The target is a bacterial ASCH domain-containing protein, possibly a single domain of a longer chain. The site of interest spans a helical stretch, several strands and nearby loops, and it mixes charged side chains with aromatic and aliphatic ones.

Target sequence: MKTAHLVILKRPYLAAILAGSKTVEFRLTKDRRAPFGCVKSGHTLYLKQSSGPVLATATVARVHTEENLTPARIRELKSCYNNEIQGPDTYWAARENANYATLIWLKDIKKIPPRTIQKTDQRPWVVLTEKENFGLL

The starting binder is an antibody Fv: VH: EVQLQQSGTVLARPGTSVKMSCKASGYLFDVELMHWVKQRPGQGLEWIGSINPKNGKTNYKQKFKGKAKLTAVTSASTAYMEVNSLTNEDSAVYYCTRDKGNGRLDYWGQGTLVTVSA VL: DIQMTQTTSSLSASLGDRVTIGCRASQDISNFLNWYQQKPDGAVRLLIYYASRLQSGVPSRFSGSGSGTHFSLTISNLEQEDIGTYFCHQGYDYPLTFGSGTKLEIK

In silico complex, binder last:
Amino acid sequence: MKTAHLVILKRPYLAAILAGSKTVEFRLTKDRRAPFGCVKSGHTLYLKQSSGPVLATATVARVHTEENLTPARIRELKSCYNNEIQGPDTYWAARENANYATLIWLKDIKKIPPRTIQKTDQRPWVVLTEKENFGLL
Amino acid sequence: EVQLQQSGTVLARPGTSVKMSCKASGYLFDVELMHWVKQRPGQGLEWIGSINPKNGKTNYKQKFKGKAKLTAVTSASTAYMEVNSLTNEDSAVYYCTRDKGNGRLDYWGQGTLVTVSA
Amino acid sequence: DIQMTQTTSSLSASLGDRVTIGCRASQDISNFLNWYQQKPDGAVRLLIYYASRLQSGVPSRFSGSGSGTHFSLTISNLEQEDIGTYFCHQGYDYPLTFGSGTKLEIK
């Protein structure tokens, strides 16, 4: 089986994915960390509402990554893709100095019965392993 | 405005190779996949493969592996396709097309006609 | 490979008519279904993506519906410029595949 991920999303973004209006998941980070370099086509995403349960799964259709970003490049990405990303202006403004971008095209969005998991850390993205998978695998 | 401008008609002999080009403008060339599609005279559309212009990674329909070679030069915003060992079966119009995501082929080049004759 | 089937190979209709073109996928492709128009001169353009979303610049008389395995394209108030061949296409999984096309002619 391909690698799987736990993806933490605020309620409006997860709702947009479920409604089909948000077709690209997008992460900007200052440091090299997940999802940058960790996600490939065919990986499974467990979509968790922030402060809530896992509500859905998705399959990664395609990944695009960039590093050494500039504010000008980030504005280009917003201009070209925000219709698919559905990020508010405040999201983009808070990340104007990011160095790493990960664009993830989604497919096979499937609602699942809500699953509560035990997670006490603040990581917004977790690559699941045999030892750390919150019972999802 | 997004535009894909393809190279001109090719008249070729069997057994030779042809390399055709697709020059892009009006979008982020190094982000979006480029696809190539074949159409034989009087026939439908057949997907050849795709290329990621930033890193050169390709995916091919099985029958075109080893037959077609996709490349891209990001500094020139140009994708290329080379078709080798030409036969009459390779006589077709070849299109380049931009993938906006999930197979949404939203802009197409005008096509390059390749005619292979002895 | 996912097969895309358009059973109608050609249609003849009058100006102002409403026509519907069907397309069937050999497996569930969700809403990753696109419709393309090929003009007689060979030019191809996208009409509908994600089964029902209208591409920018395409007249609203074009509409798409369906999900899973059964899809349709509807052209209302047919105009002379609508002459051409219409292809369905799945963007769900490689290799990407097209239906065989439906040629539309005006009487």

Binder residues carry H: for the heavy chain or L: for the light chain, and target residues have no prefix. Numbering runs sequentially along each chain rather than following an antibody scheme. All structures and outcomes here are computed predictions, untested by experiment. Each candidate makes one replacement in the template, the best design so far, and is compared with it.

What does H:D30P do? In CDR-H1, H:Asp30 forms a salt bridge with Arg73 but also lies near the like charge of Glu66.

Prediction: The replacement is expected to be severely damaging, and no reliable bound arrangement emerges. Losing the salt bridge and constraining the loop with proline probably outweigh any relief from repulsion.

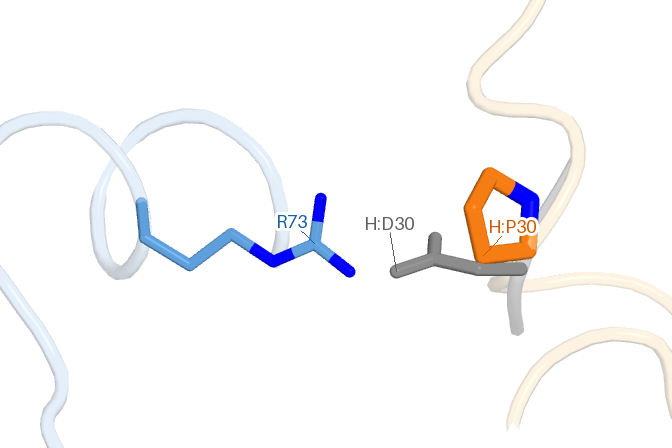
H:D30P beside Arg73, with the old side chain in gray, the new one in orange and the target in blue. Throughout, dashed lines are the polar contacts of just the one model drawn; the discussion ignores those that don't recur across predictions.

How does H:V31L fare? H:Val31 rests against His64 and Tyr81, while its backbone hydrogen-bonds to Arg62.

Prediction: Leucine is predicted to diminish binding sharply, leaving the antibody's placement uncertain. Both side chains are hydrophobic, so the likely problem is shape: leucine reaches farther and may push the backbone away from Arg62.

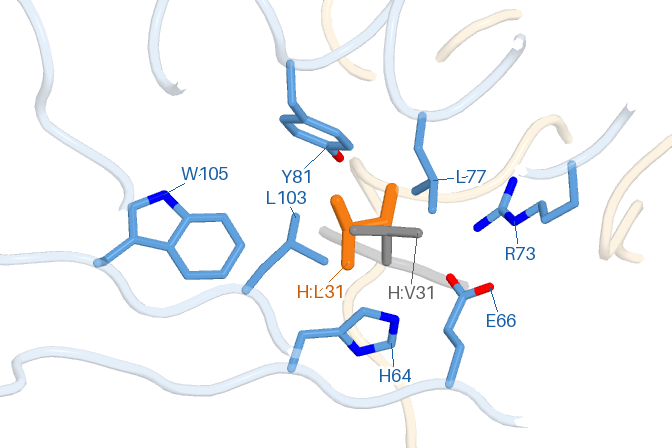
H:V31L among target residues including His64, Leu77, Tyr81 and Trp105.

In CDR-L2, L:Tyr50 lies against Thr23. What follows from L:Y50H?

Prediction: A large loss of binding is expected. The complex cannot be modelled with confidence, but histidine's smaller, more polar ring may be a poor partner for the methyl group of Thr23.

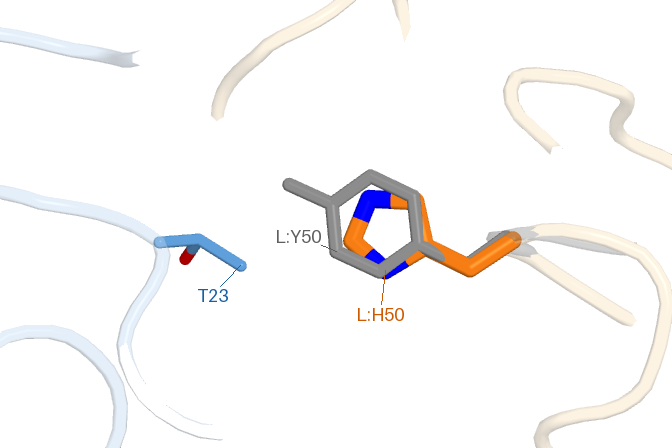
L:Y50H next to Thr23.

H:Lys54, in CDR-H2, only grazes His64, Thr65 and Glu66. What is the effect of H:K54N?

Prediction: This candidate is predicted to diminish binding, and it yields no dependable pose. Such light contacts hardly explain the result, although lysine's reach and its attraction to Glu66 may contribute.

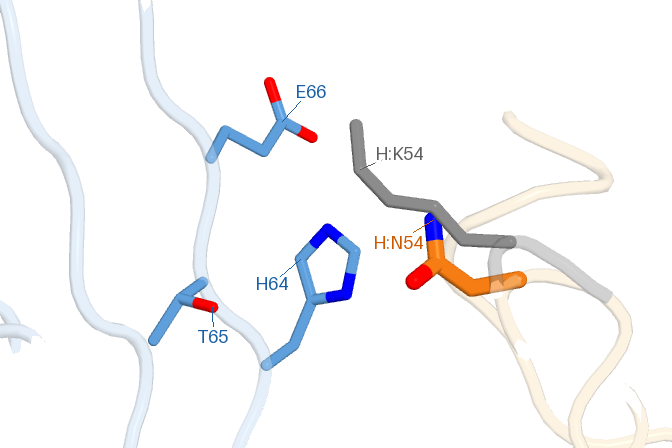
H:K54N with His64, Thr65 and Glu66.

What about H:E32Q, which turns an acid into an amide? H:Glu32, in CDR-H1, leans on Tyr81 and hydrogen-bonds to it.

Prediction: Glutamine is predicted to be highly damaging, with no trustworthy picture of its contacts. Since it has nearly the same shape and can still hydrogen-bond, the negative charge seems to be what matters.

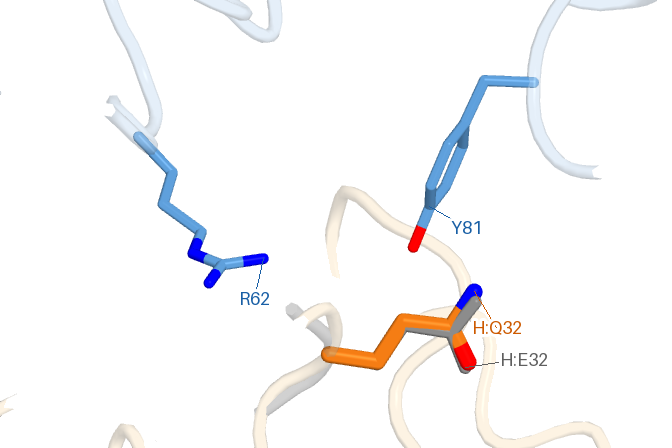
H:E32Q with Arg62 and Tyr81.

Suppose L:Tyr50, the ring against Thr23, loses its hydroxyl. How does L:Y50F compare with the template?

Prediction: Phenylalanine is predicted to be advantageous, and it enters the template. The ring still lies against Thr23. Taken with the histidine result, this suggests a preference for a nonpolar ring, perhaps because polar groups are costly to shield from water here.

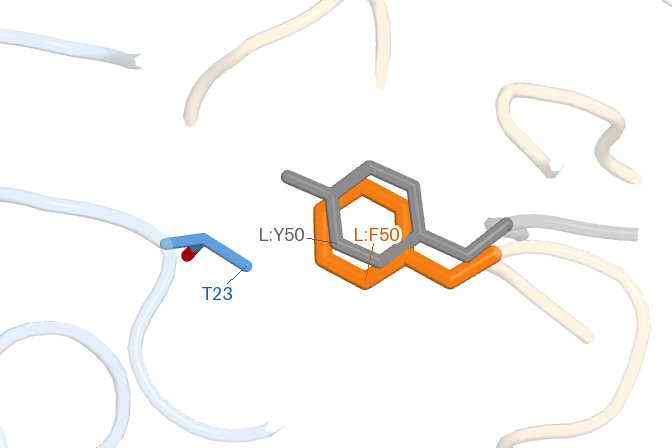
L:Y50F next to Thr23.

H:Val31 touches His64 and Tyr81 and holds Arg62 through its backbone. What happens with H:V31I, which keeps valine's branching and adds one carbon?

Prediction: Isoleucine is expected to diminish binding greatly, and the bound position is again unresolved. With both larger side chains faring badly, the space appears to be sized for valine.

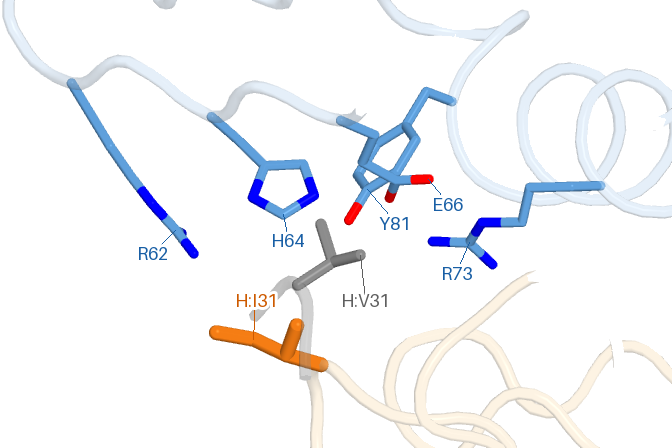
H:V31I amid Arg62, His64, Glu66, Arg73 and Tyr81.

In CDR-H2, H:Asn52 makes only glancing contact with Arg62. What does H:N52D change?

Prediction: Aspartate is predicted to boost binding and is carried forward. It forms a salt bridge with Arg62, while elsewhere H:Asn102 loses its packing against Trp105. Adding a complementary charge without adding bulk probably more than repays that loss.

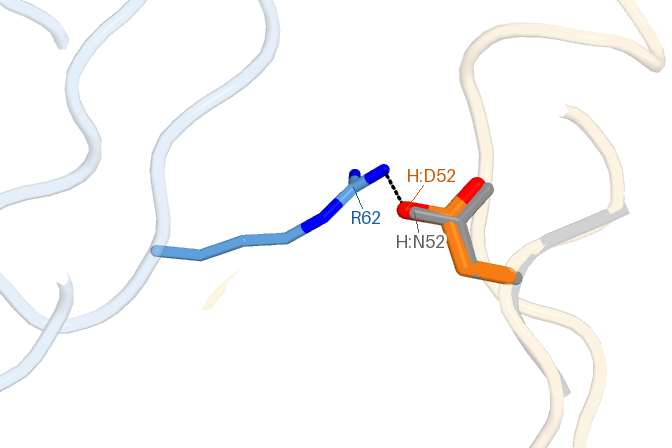
H:N52D beside Arg62.

L:Phe32, in CDR-L1, sits against Lys107. How does an acid fare there, in L:F32E?

Prediction: The replacement is expected to be tolerated, with no clear change, so the template keeps phenylalanine. Glutamate merely brushes Leu106, Lys107 and Asp108 and forms no salt bridge. Repulsion from Asp108 may offset any attraction to Lys107, and the ring's contact seems dispensable.

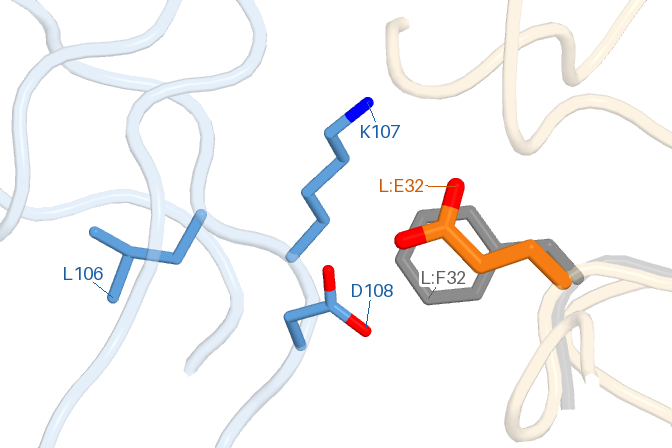
L:F32E with Leu106, Lys107 and Asp108.

In CDR-H3, H:Asn102 now only skims Ala61, Trp105, Leu106 and Lys107. What comes of placing a large ring there with H:N102W?

Prediction: Tryptophan is predicted to be very damaging. Yet it presses against Thr23, Val24, Trp105 and Leu106 and hydrogen-bonds to the Leu106 backbone. These contacts do not explain the loss; accommodating the ring may strain the loop. More contact does not guarantee a better design.

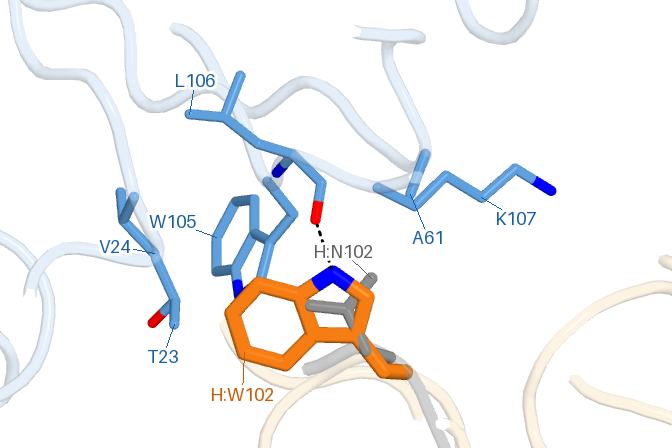
H:N102W with Thr23, Val24, Ala61, Trp105, Leu106 and Lys107.

H:Asp52 pairs with Arg62 in the template. Where does H:D52H lead?

Prediction: Histidine is expected to diminish binding steeply, and no convincing complex results. It is bulkier than aspartate and lacks the negative charge. All three residues seen at this position fit the idea that Arg62 favors a compact acid.

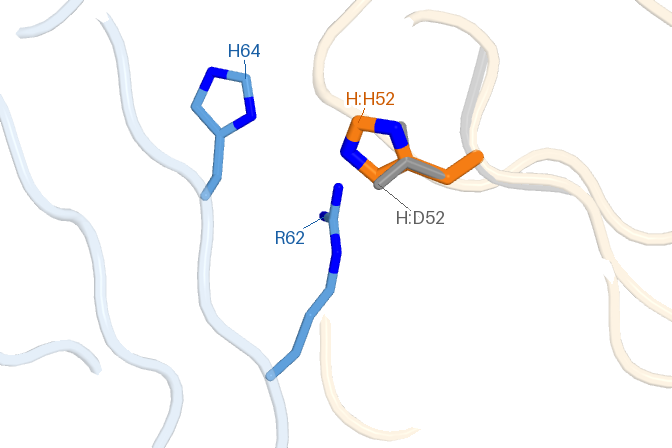
H:D52H with Arg62 and His64.

What if H:Glu32, which both packs against Tyr81 and hydrogen-bonds to it, is shortened by H:E32D?

Prediction: The shorter acid is predicted to be advantageous and joins the template. It keeps the hydrogen bond to Tyr81 but gives up the packing. Alongside the glutamine result, this points to the carboxylate as the important feature, perhaps held more readily in place by a less flexible side chain.

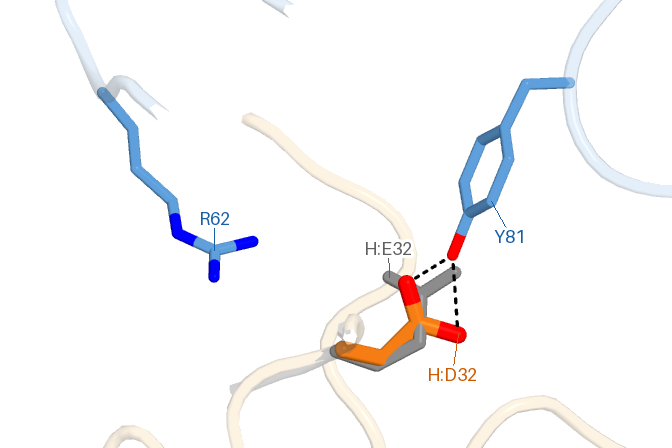
H:E32D with Arg62 and Tyr81.

H:Lys100, in CDR-H3, now hydrogen-bonds to the Cys80 backbone, lies along Tyr81 and forms a salt bridge with Glu84. What does H:K100V bring?

Prediction: Valine is expected to be strongly damaging. Those contacts vanish, and the residue instead makes a backbone hydrogen bond to Trp105. A short, nonpolar side chain presumably cannot stand in for lysine's long stem and charged tip.

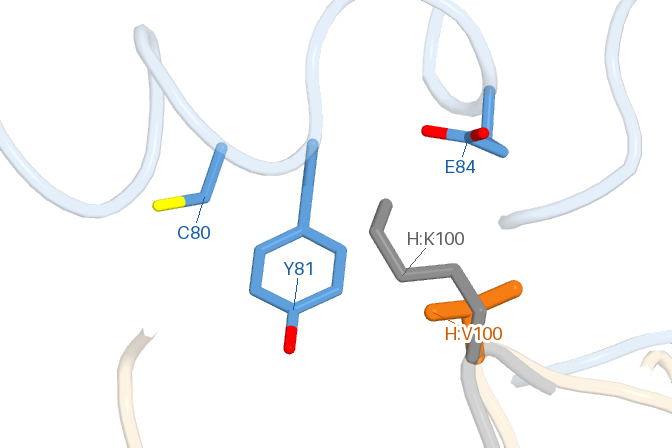
H:K100V with Cys80, Tyr81 and Glu84.

In CDR-H1, H:Leu33 rests on Arg62. How does the aromatic replacement H:L33F perform?

Prediction: It is predicted to diminish binding. Phenylalanine still contacts Arg62, but the salt bridge from H:Asp52 to that arginine disappears. The larger ring probably disturbs the pairing, showing how a replacement can keep its own contact and cost a neighbor's.

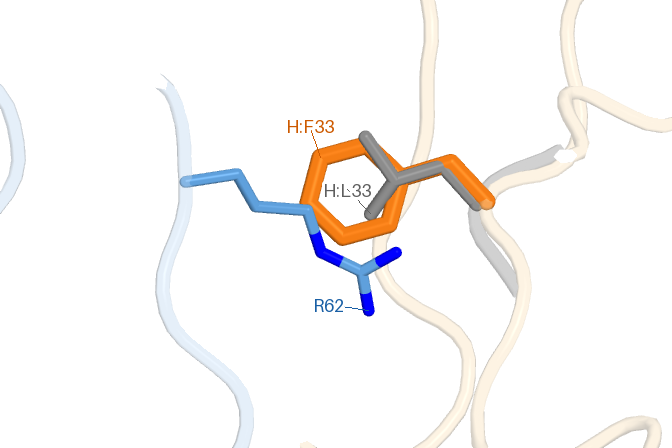
H:L33F beside Arg62.

L:Tyr92, in CDR-L3, packs against Lys107 and Asp108 and hydrogen-bonds to both, using its backbone for Lys107. What results from L:Y92K?

Prediction: Lysine is expected to be damaging. It gains a salt bridge with Asp108, and H:Asn102 picks up a hydrogen bond to the Leu106 backbone, but tyrosine's packing and hydrogen bonds are gone. One charge pair, close to the positive Lys107, is probably too little compensation.

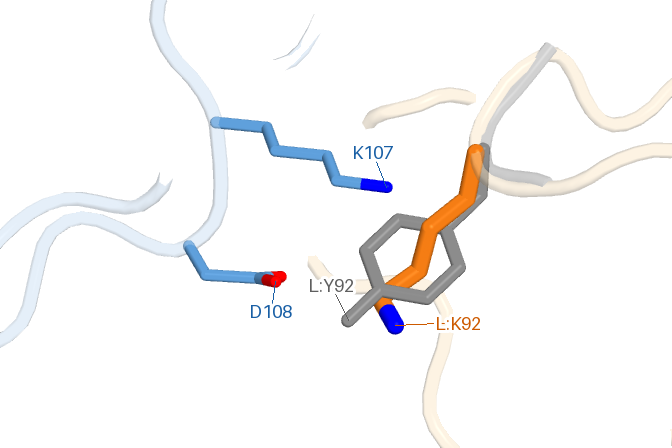
L:Y92K with Lys107 and Asp108.

The best design overall combines L:Y50F, H:N52D and H:E32D. Its interface is modelled with confidence, and together these conservative replacements are predicted to boost binding greatly over the start.

Its sequence is: VH: EVQLQQSGTVLARPGTSVKMSCKASGYLFDVDLMHWVKQRPGQGLEWIGSIDPKNGKTNYKQKFKGKAKLTAVTSASTAYMEVNSLTNEDSAVYYCTRDKGNGRLDYWGQGTLVTVSA VL: DIQMTQTTSSLSASLGDRVTIGCRASQDISNFLNWYQQKPDGAVRLLIYFASRLQSGVPSRFSGSGSGTHFSLTISNLEQEDIGTYFCHQGYDYPLTFGSGTKLEIK

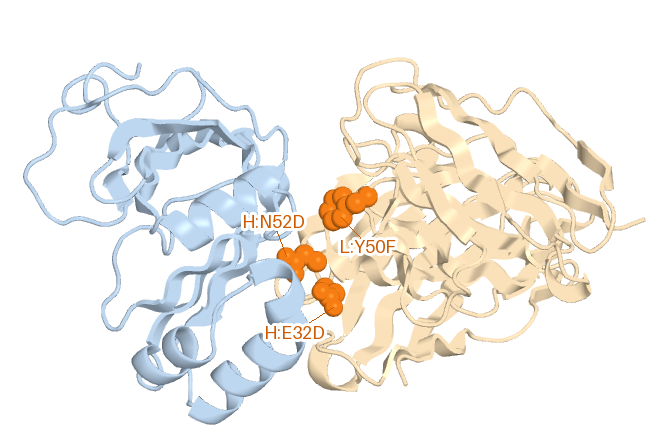
The whole final complex, with the target in pale blue, the binder in pale orange and the side chains changed by L:Y50F, H:N52D and H:E32D as orange spheres.

What, then, does this target want from a binder? The predictions favor short acids in the first two heavy-chain loops: H:Asp30 for Arg73, H:Asp32 for Tyr81 and H:Asp52 for Arg62. Beside them they favor closely fitting aliphatic residues, H:Val31 against His64 and Tyr81, and H:Leu33 against Arg62. Long, positive side chains suit two other places, with H:Lys100 reaching Cys80, Tyr81 and Glu84, and H:Lys54 hydrogen-bonding to the Thr65 backbone in the final model.

On the light chain, the preference is for rings: nonpolar L:Phe50 on Thr23, and L:Tyr92 across Lys107 and Asp108. L:Phe32 appears more forgiving. The modelled interface also includes H:Leu28 on Glu76 and Cys80, H:Arg104 paired with Glu84, and L:Arg53 bonded to the Gly20 backbone, though no candidate tests them.

The predictions argue against removing the heavy chain's interface charges, adding bulk at H:Val31, H:Leu33 or H:Asn102, putting a polar ring in place of L:Phe50, or trading the varied contacts of L:Tyr92 for a lone salt bridge.